Researcher: A largely helical protein surface, with greasy side chains among charged and polar ones, poses a chemical problem: a binder must cover the former without stranding the latter. Here the surface belongs to a bacterial ArsR family transcriptional regulator, and the binder is a nanobody.

The target sequence is MADRKTLIREYKERPKPAGVFQVKNNANGKIYLASSLNVEGSLNKQEFMLSSGAHRNKALQADWKKFGRYQFTFEILQIVKITEDPGFNVKDELSLLEEIWLEELEPVGDKGYNVNEKIREV

The starting nanobody is QVQLQESGGGLVQAGGSLRLSCAASGNTFSIKPMGWYRQAPGKEREFVAGIQGSDTFYADSVKGRFTISRDNAKNTVYLQMNSLKPEDTAVYYCAAQLYGEEDWYWGQGTQVTVSS

A model of the two together, with the target as the first chain:
Amino acid sequence: MADRKTLIREYKERPKPAGVFQVKNNANGKIYLASSLNVEGSLNKQEFMLSSGAHRNKALQADWKKFGRYQFTFEILQIVKITEDPGFNVKDELSLLEEIWLEELEPVGDKGYNVNEKIREV
Amino acid sequence: QVQLQESGGGLVQAGGSLRLSCAASGNTFSIKPMGWYRQAPGKEREFVAGIQGSDTFYADSVKGRFTISRDNAKNTVYLQMNSLKPEDTAVYYCAAQLYGEEDWYWGQGTQVTVSS
């Protein structure tokens, strides 16, 4: 049996889900879309940064202050499925998923907060 | 109400280390996220590090050098600052948000000065 210290270390060191997420302003329909190798942590970071006034996306930050947090939805759109296939690469799969969602949502200009097509949140 | 008190600031030579502490007191049962911000003279306050549950977040400029941690039993958040640079010179503020509230509570700040 693995001891308690070993089990705790393995839990803390386990791979976190990679995925694509959005922050949606329900008042105007604008979307901030990004990918992350730790999608759950990156979503929490978005709310943290917006709530503290320190988000790097200035337009999103301004709308957060204008409309208030209850107008915003934080959602995981898709998680990368981990496979044992030879050649599988989580970063490549994440990049492909992000491209698909960017084409679907087009979160730029009047439709969103993205300045560039892809955003990798860390 | 929640009160935040920073400590551990001071003068240190470049390459040195400091550990900041932020003790929370008062009605602390609802504190959800906590973090550290800093403000250098003439600049806007900027995010340094944050902790929410088991998740930690860092500004790119401090990643790998600073570590945030939390002792829930003491309602205290720590910022271990290693490999300090003159550009880390600032007043460091602790901040916390209560669950269900939109506003943040801020400490008075602690000065960190890194000499070259």

Numbering runs sequentially along each chain, with no antibody scheme.

Modeller: Every structure and binding effect here is computed, not measured in a laboratory. The starting design has no reliable placement on the target, so its contacts are unknown.

Researcher: Rate p.Ile51Asp, in the binder's CDR2, as a change to binding.

Modeller: Predicted to be neutral. The mutant has no reliable placement either, and the starting design remains the current lead.

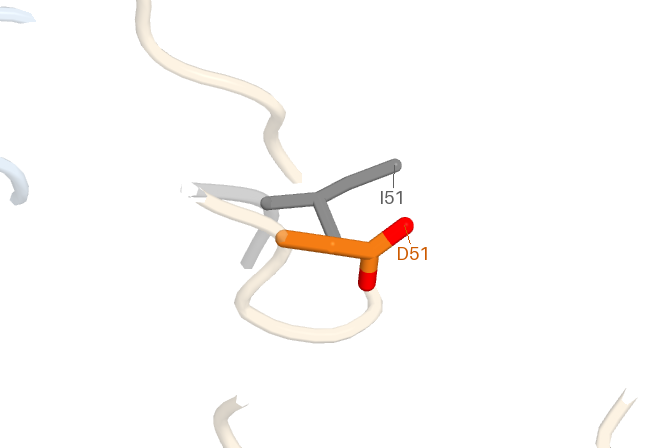
The p.Ile51Asp swap, with no target residue near enough to draw; close-ups show old side chains gray, new ones orange and target residues blue. Each close-up shows one of several predicted models, with close polar atoms joined by dashes; the text goes by what most predictions agree on, which may be fewer bonds.

Researcher: What affinity change is expected for p.Phe57Asp, also in CDR2?

Modeller: A predicted decrease. Trading an aromatic ring for a small acid removes nonpolar surface, but no trustworthy contacts are available to test that explanation.

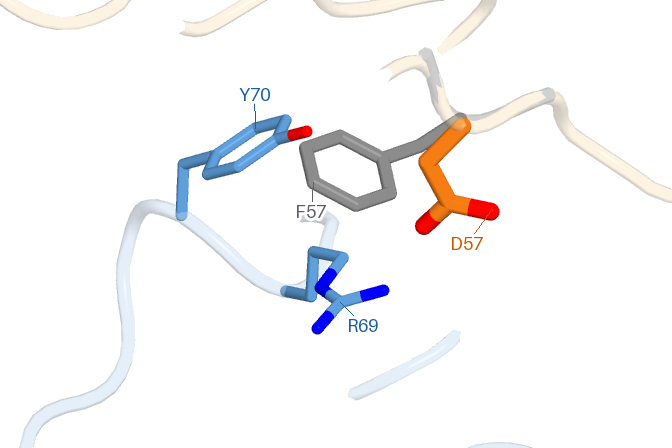
The p.Phe57Asp swap with target Arg69 and Tyr70, the old binder overlaid on the new pose.

Researcher: Explain what p.Tyr58Glu, next door, does to binding.

Modeller: It leaves predicted binding about the same. The pose stays uncertain, so this says little about the position's preferences.

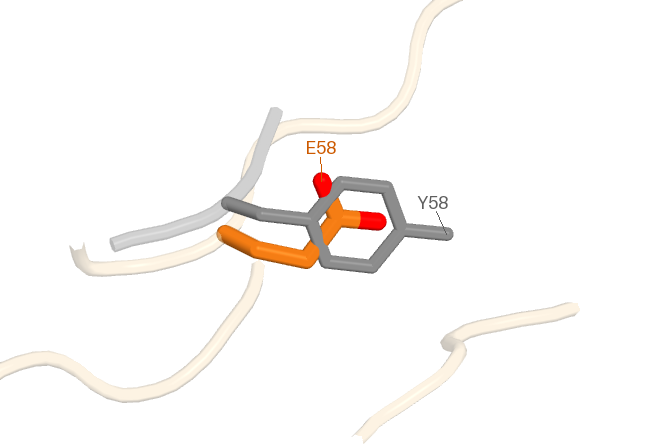
The p.Tyr58Glu swap, with no target residue close enough to show.

Researcher: How does p.Glu102Thr in CDR3 rate?

Modeller: Harmful, by prediction. It removes a negative charge, though no partner for that charge can be identified in so doubtful a complex.

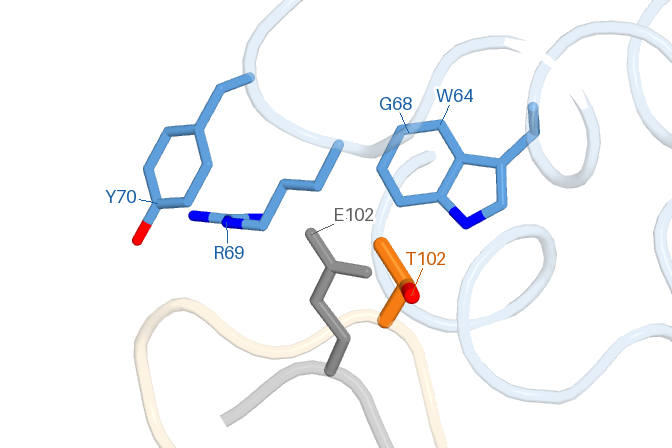
The p.Glu102Thr swap with target Trp64, Gly68, Arg69 and Tyr70.

Researcher: What is the expected change for p.Gly50Ile in CDR2?

Modeller: A decrease in modelled affinity. A branched side chain needs room that glycine does not, but with the pose unresolved, crowding is only a guess.

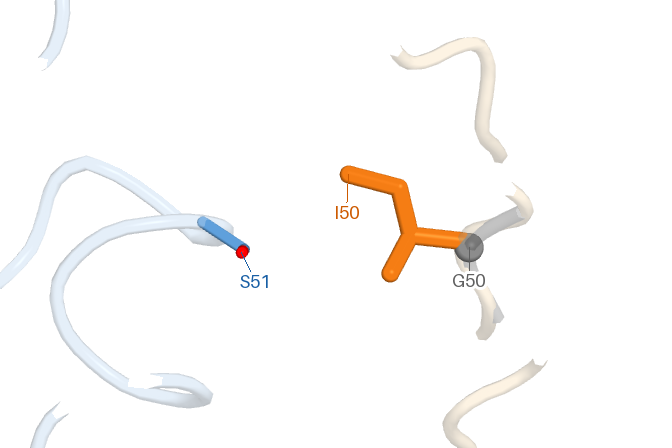
The p.Gly50Ile swap with target Ser51, the old binder overlaid on the new pose.

Researcher: What does p.Phe57Arg do?

Modeller: It impairs predicted binding and still gives no dependable pose. Both charges fare worse here, hinting that the ring itself matters.

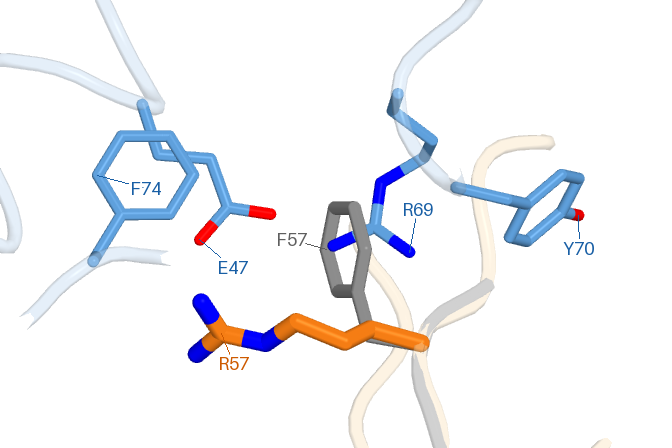
The p.Phe57Arg swap with target Glu47, Arg69, Tyr70 and Phe74, the old binder overlaid on the new pose.

Researcher: Rate p.Gln52Val in CDR2, where the glutamine has no established contacts.

Modeller: Predicted to be beneficial, and this mutant becomes the current lead. A credible pose appears, with Val52 against target Asn44 and Phe48. A compact hydrocarbon probably suits that aromatic ring better than a flexible amide does.

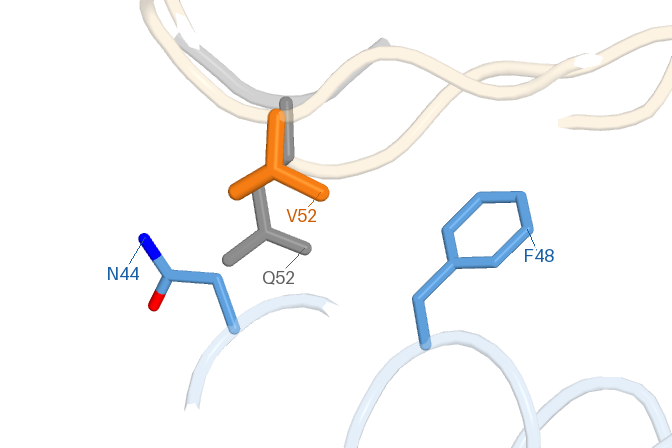
The p.Gln52Val swap with target Asn44 and Phe48.

Researcher: In CDR1, Pro33 rests on target Phe48. What is expected of p.Pro33Lys?

Modeller: A large increase in predicted affinity, making this the current lead. Lys33 keeps the Phe48 contact, forms a salt bridge with target Glu47 and hydrogen-bonds to target Ser51, though it sits near the like charge of target Arg69. Lysine plausibly fits because its hydrocarbon stem can cover the ring while its charged tip reaches polar partners.

The pose also shifts. Binder Tyr37 meets target Ala54, binder Glu44 pairs with target Lys58, and binder Tyr58 makes a backbone hydrogen bond to target Lys45. Binder Val52 leaves target Asn44, and binder Asp55 loses target Gly41 and Asn44, so the gain may reflect the whole rearrangement.

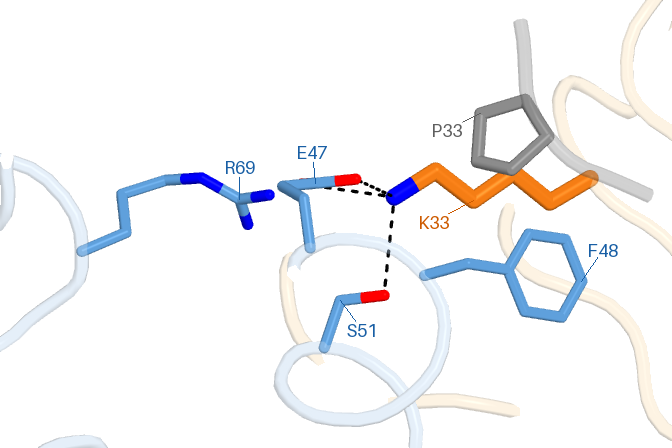
The p.Pro33Lys swap with target Glu47, Phe48, Ser51 and Arg69.

Researcher: Given that backbone hydrogen bond from binder Tyr58 to target Lys45, explain what p.Tyr58Trp does.

Modeller: It enhances modelled binding, and the current lead now carries Val52, Lys33 and Trp58. Tryptophan keeps the same bond and adds no evident partner, so the contacts do not explain the gain.

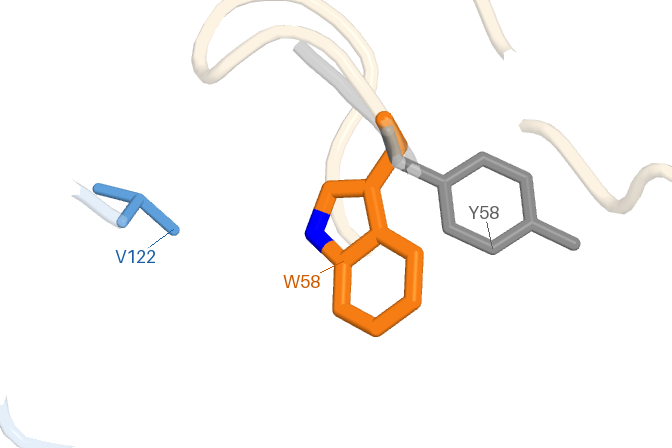
The p.Tyr58Trp swap with target Val122.

Researcher: Binder Glu102 lies against target Arg69 and forms a salt bridge with it. Rate p.Glu102Gln.

Modeller: Very harmful, in the prediction. Gln102 loses Arg69 and only grazes target Ser51. Glutamine has nearly the same shape, so the missing charge is the likely cause, consistent with the earlier threonine result.

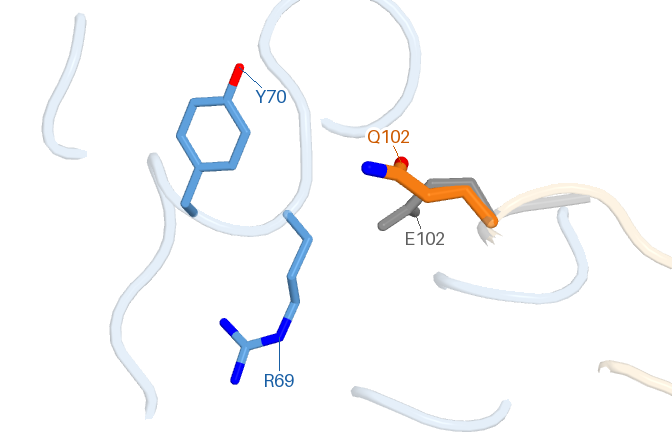
The p.Glu102Gln swap with target Arg69 and Tyr70.

Researcher: Gly35 in CDR1 just brushes target Phe48. What change is expected from p.Gly35Met?

Modeller: A large drop in predicted affinity, and the binder can no longer be placed reliably. Methionine may fill space that the target's ring needs.

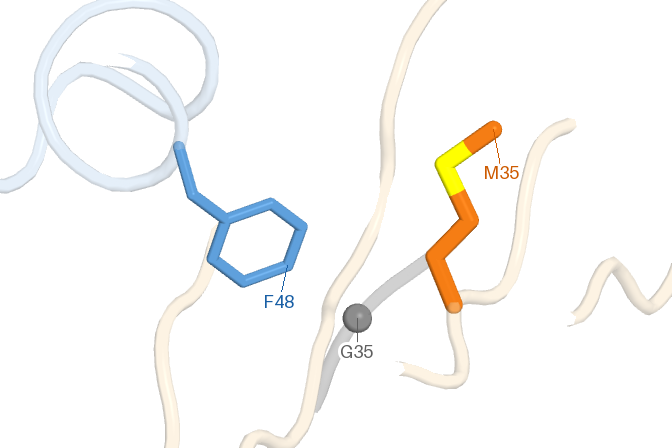
The p.Gly35Met swap with target Phe48.

Researcher: Binder Phe57 lies against target Asn44, Lys45 and Phe48. What does p.Phe57Tyr do?

Modeller: It severely impairs predicted binding. Tyr57 keeps Asn44 and Phe48, adds a hydrogen bond to Asn44 and touches target Gly41, but leaves Lys45. Binder Phe47 picks up Lys45, and binder Trp104 hydrogen-bonds to target Ser51. Binder Lys33 loses its own bond to Ser51, along with its closeness to Arg69. Accommodating the hydroxyl may disturb the fit more than the new bonds repay.

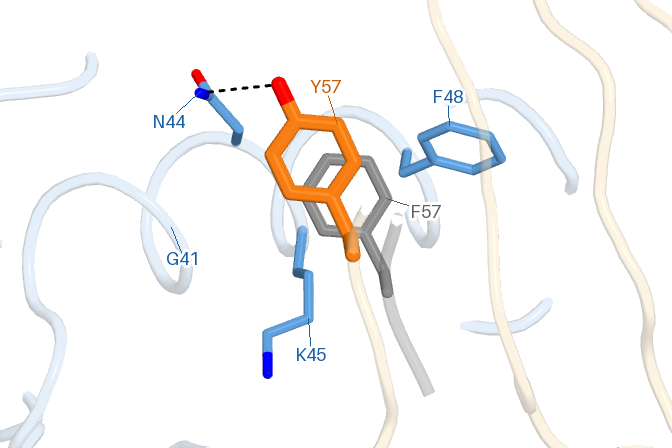
The p.Phe57Tyr swap with target Gly41, Asn44, Lys45 and Phe48.

Researcher: Binder Val52 sits against target Phe48. How does the reversion p.Val52Gln rate?

Modeller: Predicted to be very harmful. Gln52 still touches Phe48, and binder Asp55 regains a hydrogen bond to target Asn44. However, binder Lys33, Tyr37 and Trp58 lose their links to target Ser51, Ala54 and Lys45, respectively. Valine seems to help seat the wider interface.

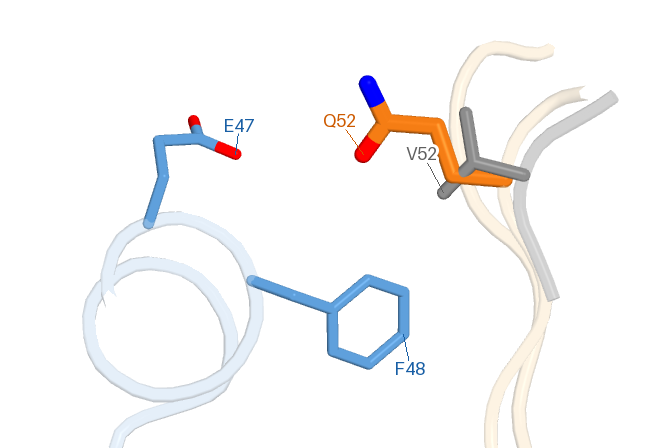
The p.Val52Gln swap with target Glu47 and Phe48.

Researcher: Binder Gly50 makes only glancing contact with target Phe48. What is expected for p.Gly50Tyr?

Modeller: A steep decrease in computed affinity, with no dependable pose left. As with isoleucine, there is probably too little room.

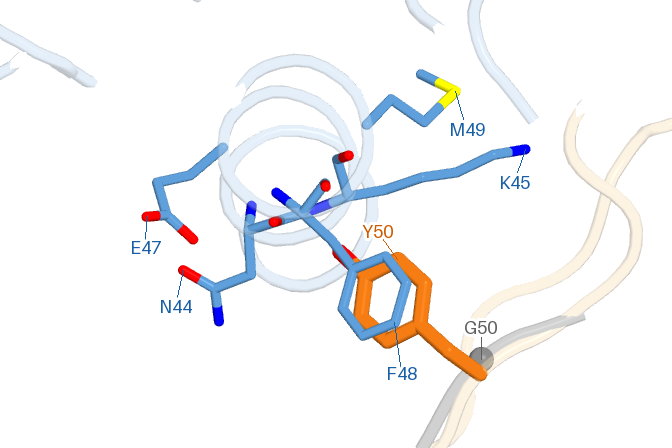
The p.Gly50Tyr mutant overlaid on the earlier pose, with target Asn44, Lys45, Glu47, Phe48 and Met49.

Researcher: Binder Ile51 also skims target Phe48. Explain the effect of p.Ile51Thr.

Modeller: It leaves predicted binding essentially unchanged, and the current lead keeps isoleucine. Thr51 makes the same faint contact. Together with the aspartate result, this suggests the side chain contributes little to the interface.

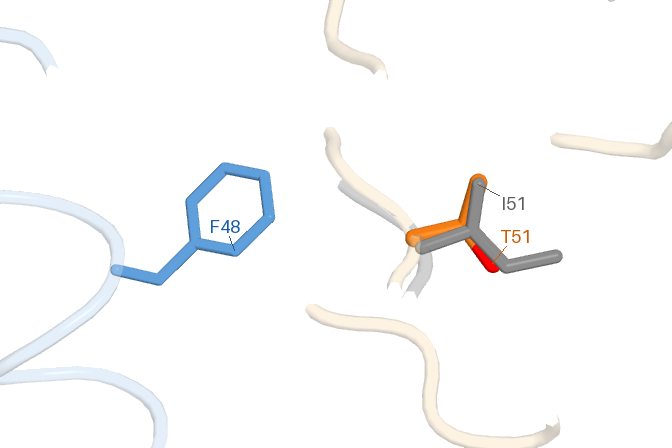
The p.Ile51Thr swap with target Phe48.

Researcher: Binder Lys33 engages target Glu47, Phe48 and Ser51, close to Arg69. Rate p.Lys33Ser.

Modeller: Very harmful, as modelled. Ser33 retains only Phe48, and the pose shifts. Binder Lys32 takes over the salt bridge to Glu47, but binder Tyr37, Glu44 and Trp58 part from target Ala54, Lys58 and Lys45. Like proline, serine lacks lysine's reach and charge, and a bridge from the neighbouring position apparently cannot hold the same arrangement.

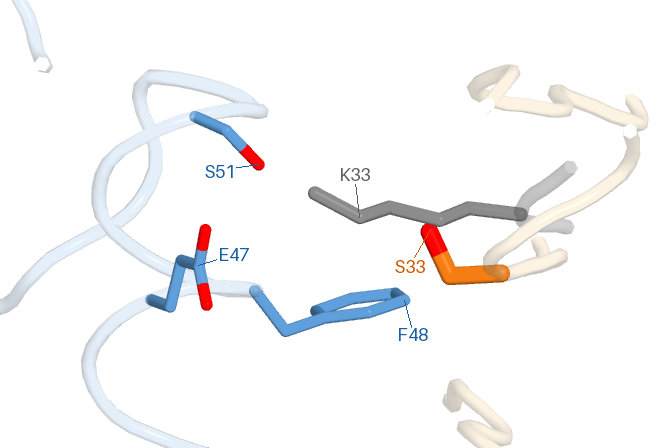
The p.Lys33Ser swap with target Glu47, Phe48 and Ser51.

Researcher: With binder Phe57 covering target Asn44, Lys45 and Phe48, what is expected from p.Phe57Lys?

Modeller: A large predicted decrease, and the placement becomes unreliable. Lysine removes the flat face and could bring positive charge near target Lys45. Since aspartate, arginine and tyrosine also lose, the broader inference is that this spot favors a purely nonpolar ring.

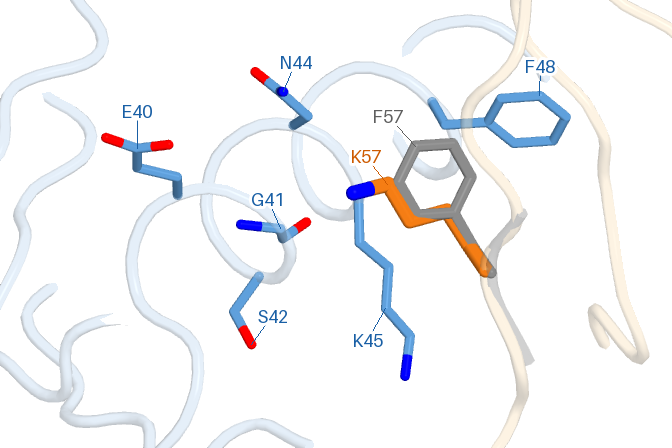
The p.Phe57Lys mutant overlaid on the earlier pose, with target Glu40, Gly41, Ser42, Asn44, Lys45 and Phe48.

Researcher: What does p.Gly50Glu do to the binder's light contact with target Phe48?

Modeller: It sharply impairs predicted binding, and no convincing pose survives. Aliphatic, aromatic and acidic replacements all lose here, which points to size as the shared problem.

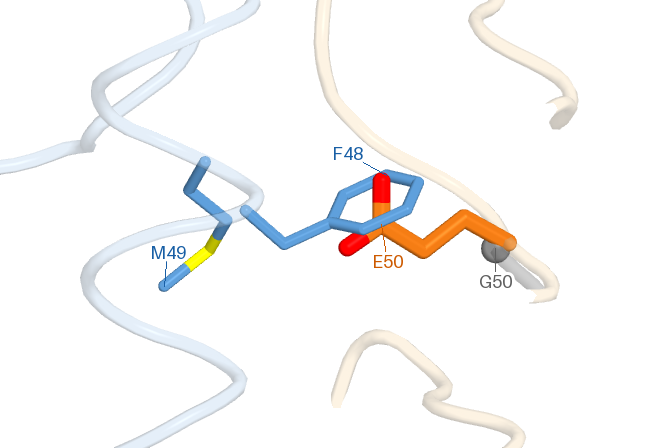
The p.Gly50Glu mutant overlaid on the earlier pose, with target Phe48 and Met49.

Researcher: Which design comes out best overall?

Modeller: The p.Pro33Lys/p.Gln52Val/p.Tyr58Trp mutant. Its predicted binding is far better than that of the start, although confidence in its interface is only moderate.

Its sequence is QVQLQESGGGLVQAGGSLRLSCAASGNTFSIKKMGWYRQAPGKEREFVAGIVGSDTFWADSVKGRFTISRDNAKNTVYLQMNSLKPEDTAVYYCAAQLYGEEDWYWGQGTQVTVSS

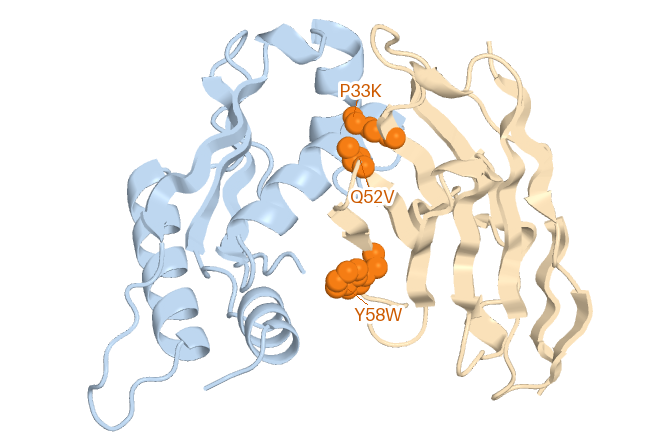
The whole final complex, target pale blue and binder pale orange, with side chains that differ from the start as orange spheres.

Researcher: So what does this target want from a binder?

Modeller: The predictions favor a snug, largely nonpolar surround for target Phe48, supplied by binder Val52, Phe57, Phe47, Trp104 and Lys33. Binder Gly35 and Gly50 probably leave room for that ring.

Around it, they favor matched charges: a long positive side chain at binder position 33 for target Glu47 and Ser51, and an acid at 102 for target Arg69. Tryptophan is preferred to tyrosine at 58 for unclear reasons, while 51 appears tolerant.

The framework contributes too. Binder Glu44 and Asp60 pair with target Lys58 and Lys45, binder Tyr37 meets target Ser52 and Ala54, and binder Phe47 reaches target Met49. These positions, like Trp104, are never varied, so their importance is untested.

The predictions argue against adding bulk at binder positions 35 or 50, restoring glutamine at 52, putting a charge or hydroxyl at 57, shortening Lys33 or neutralizing Glu102.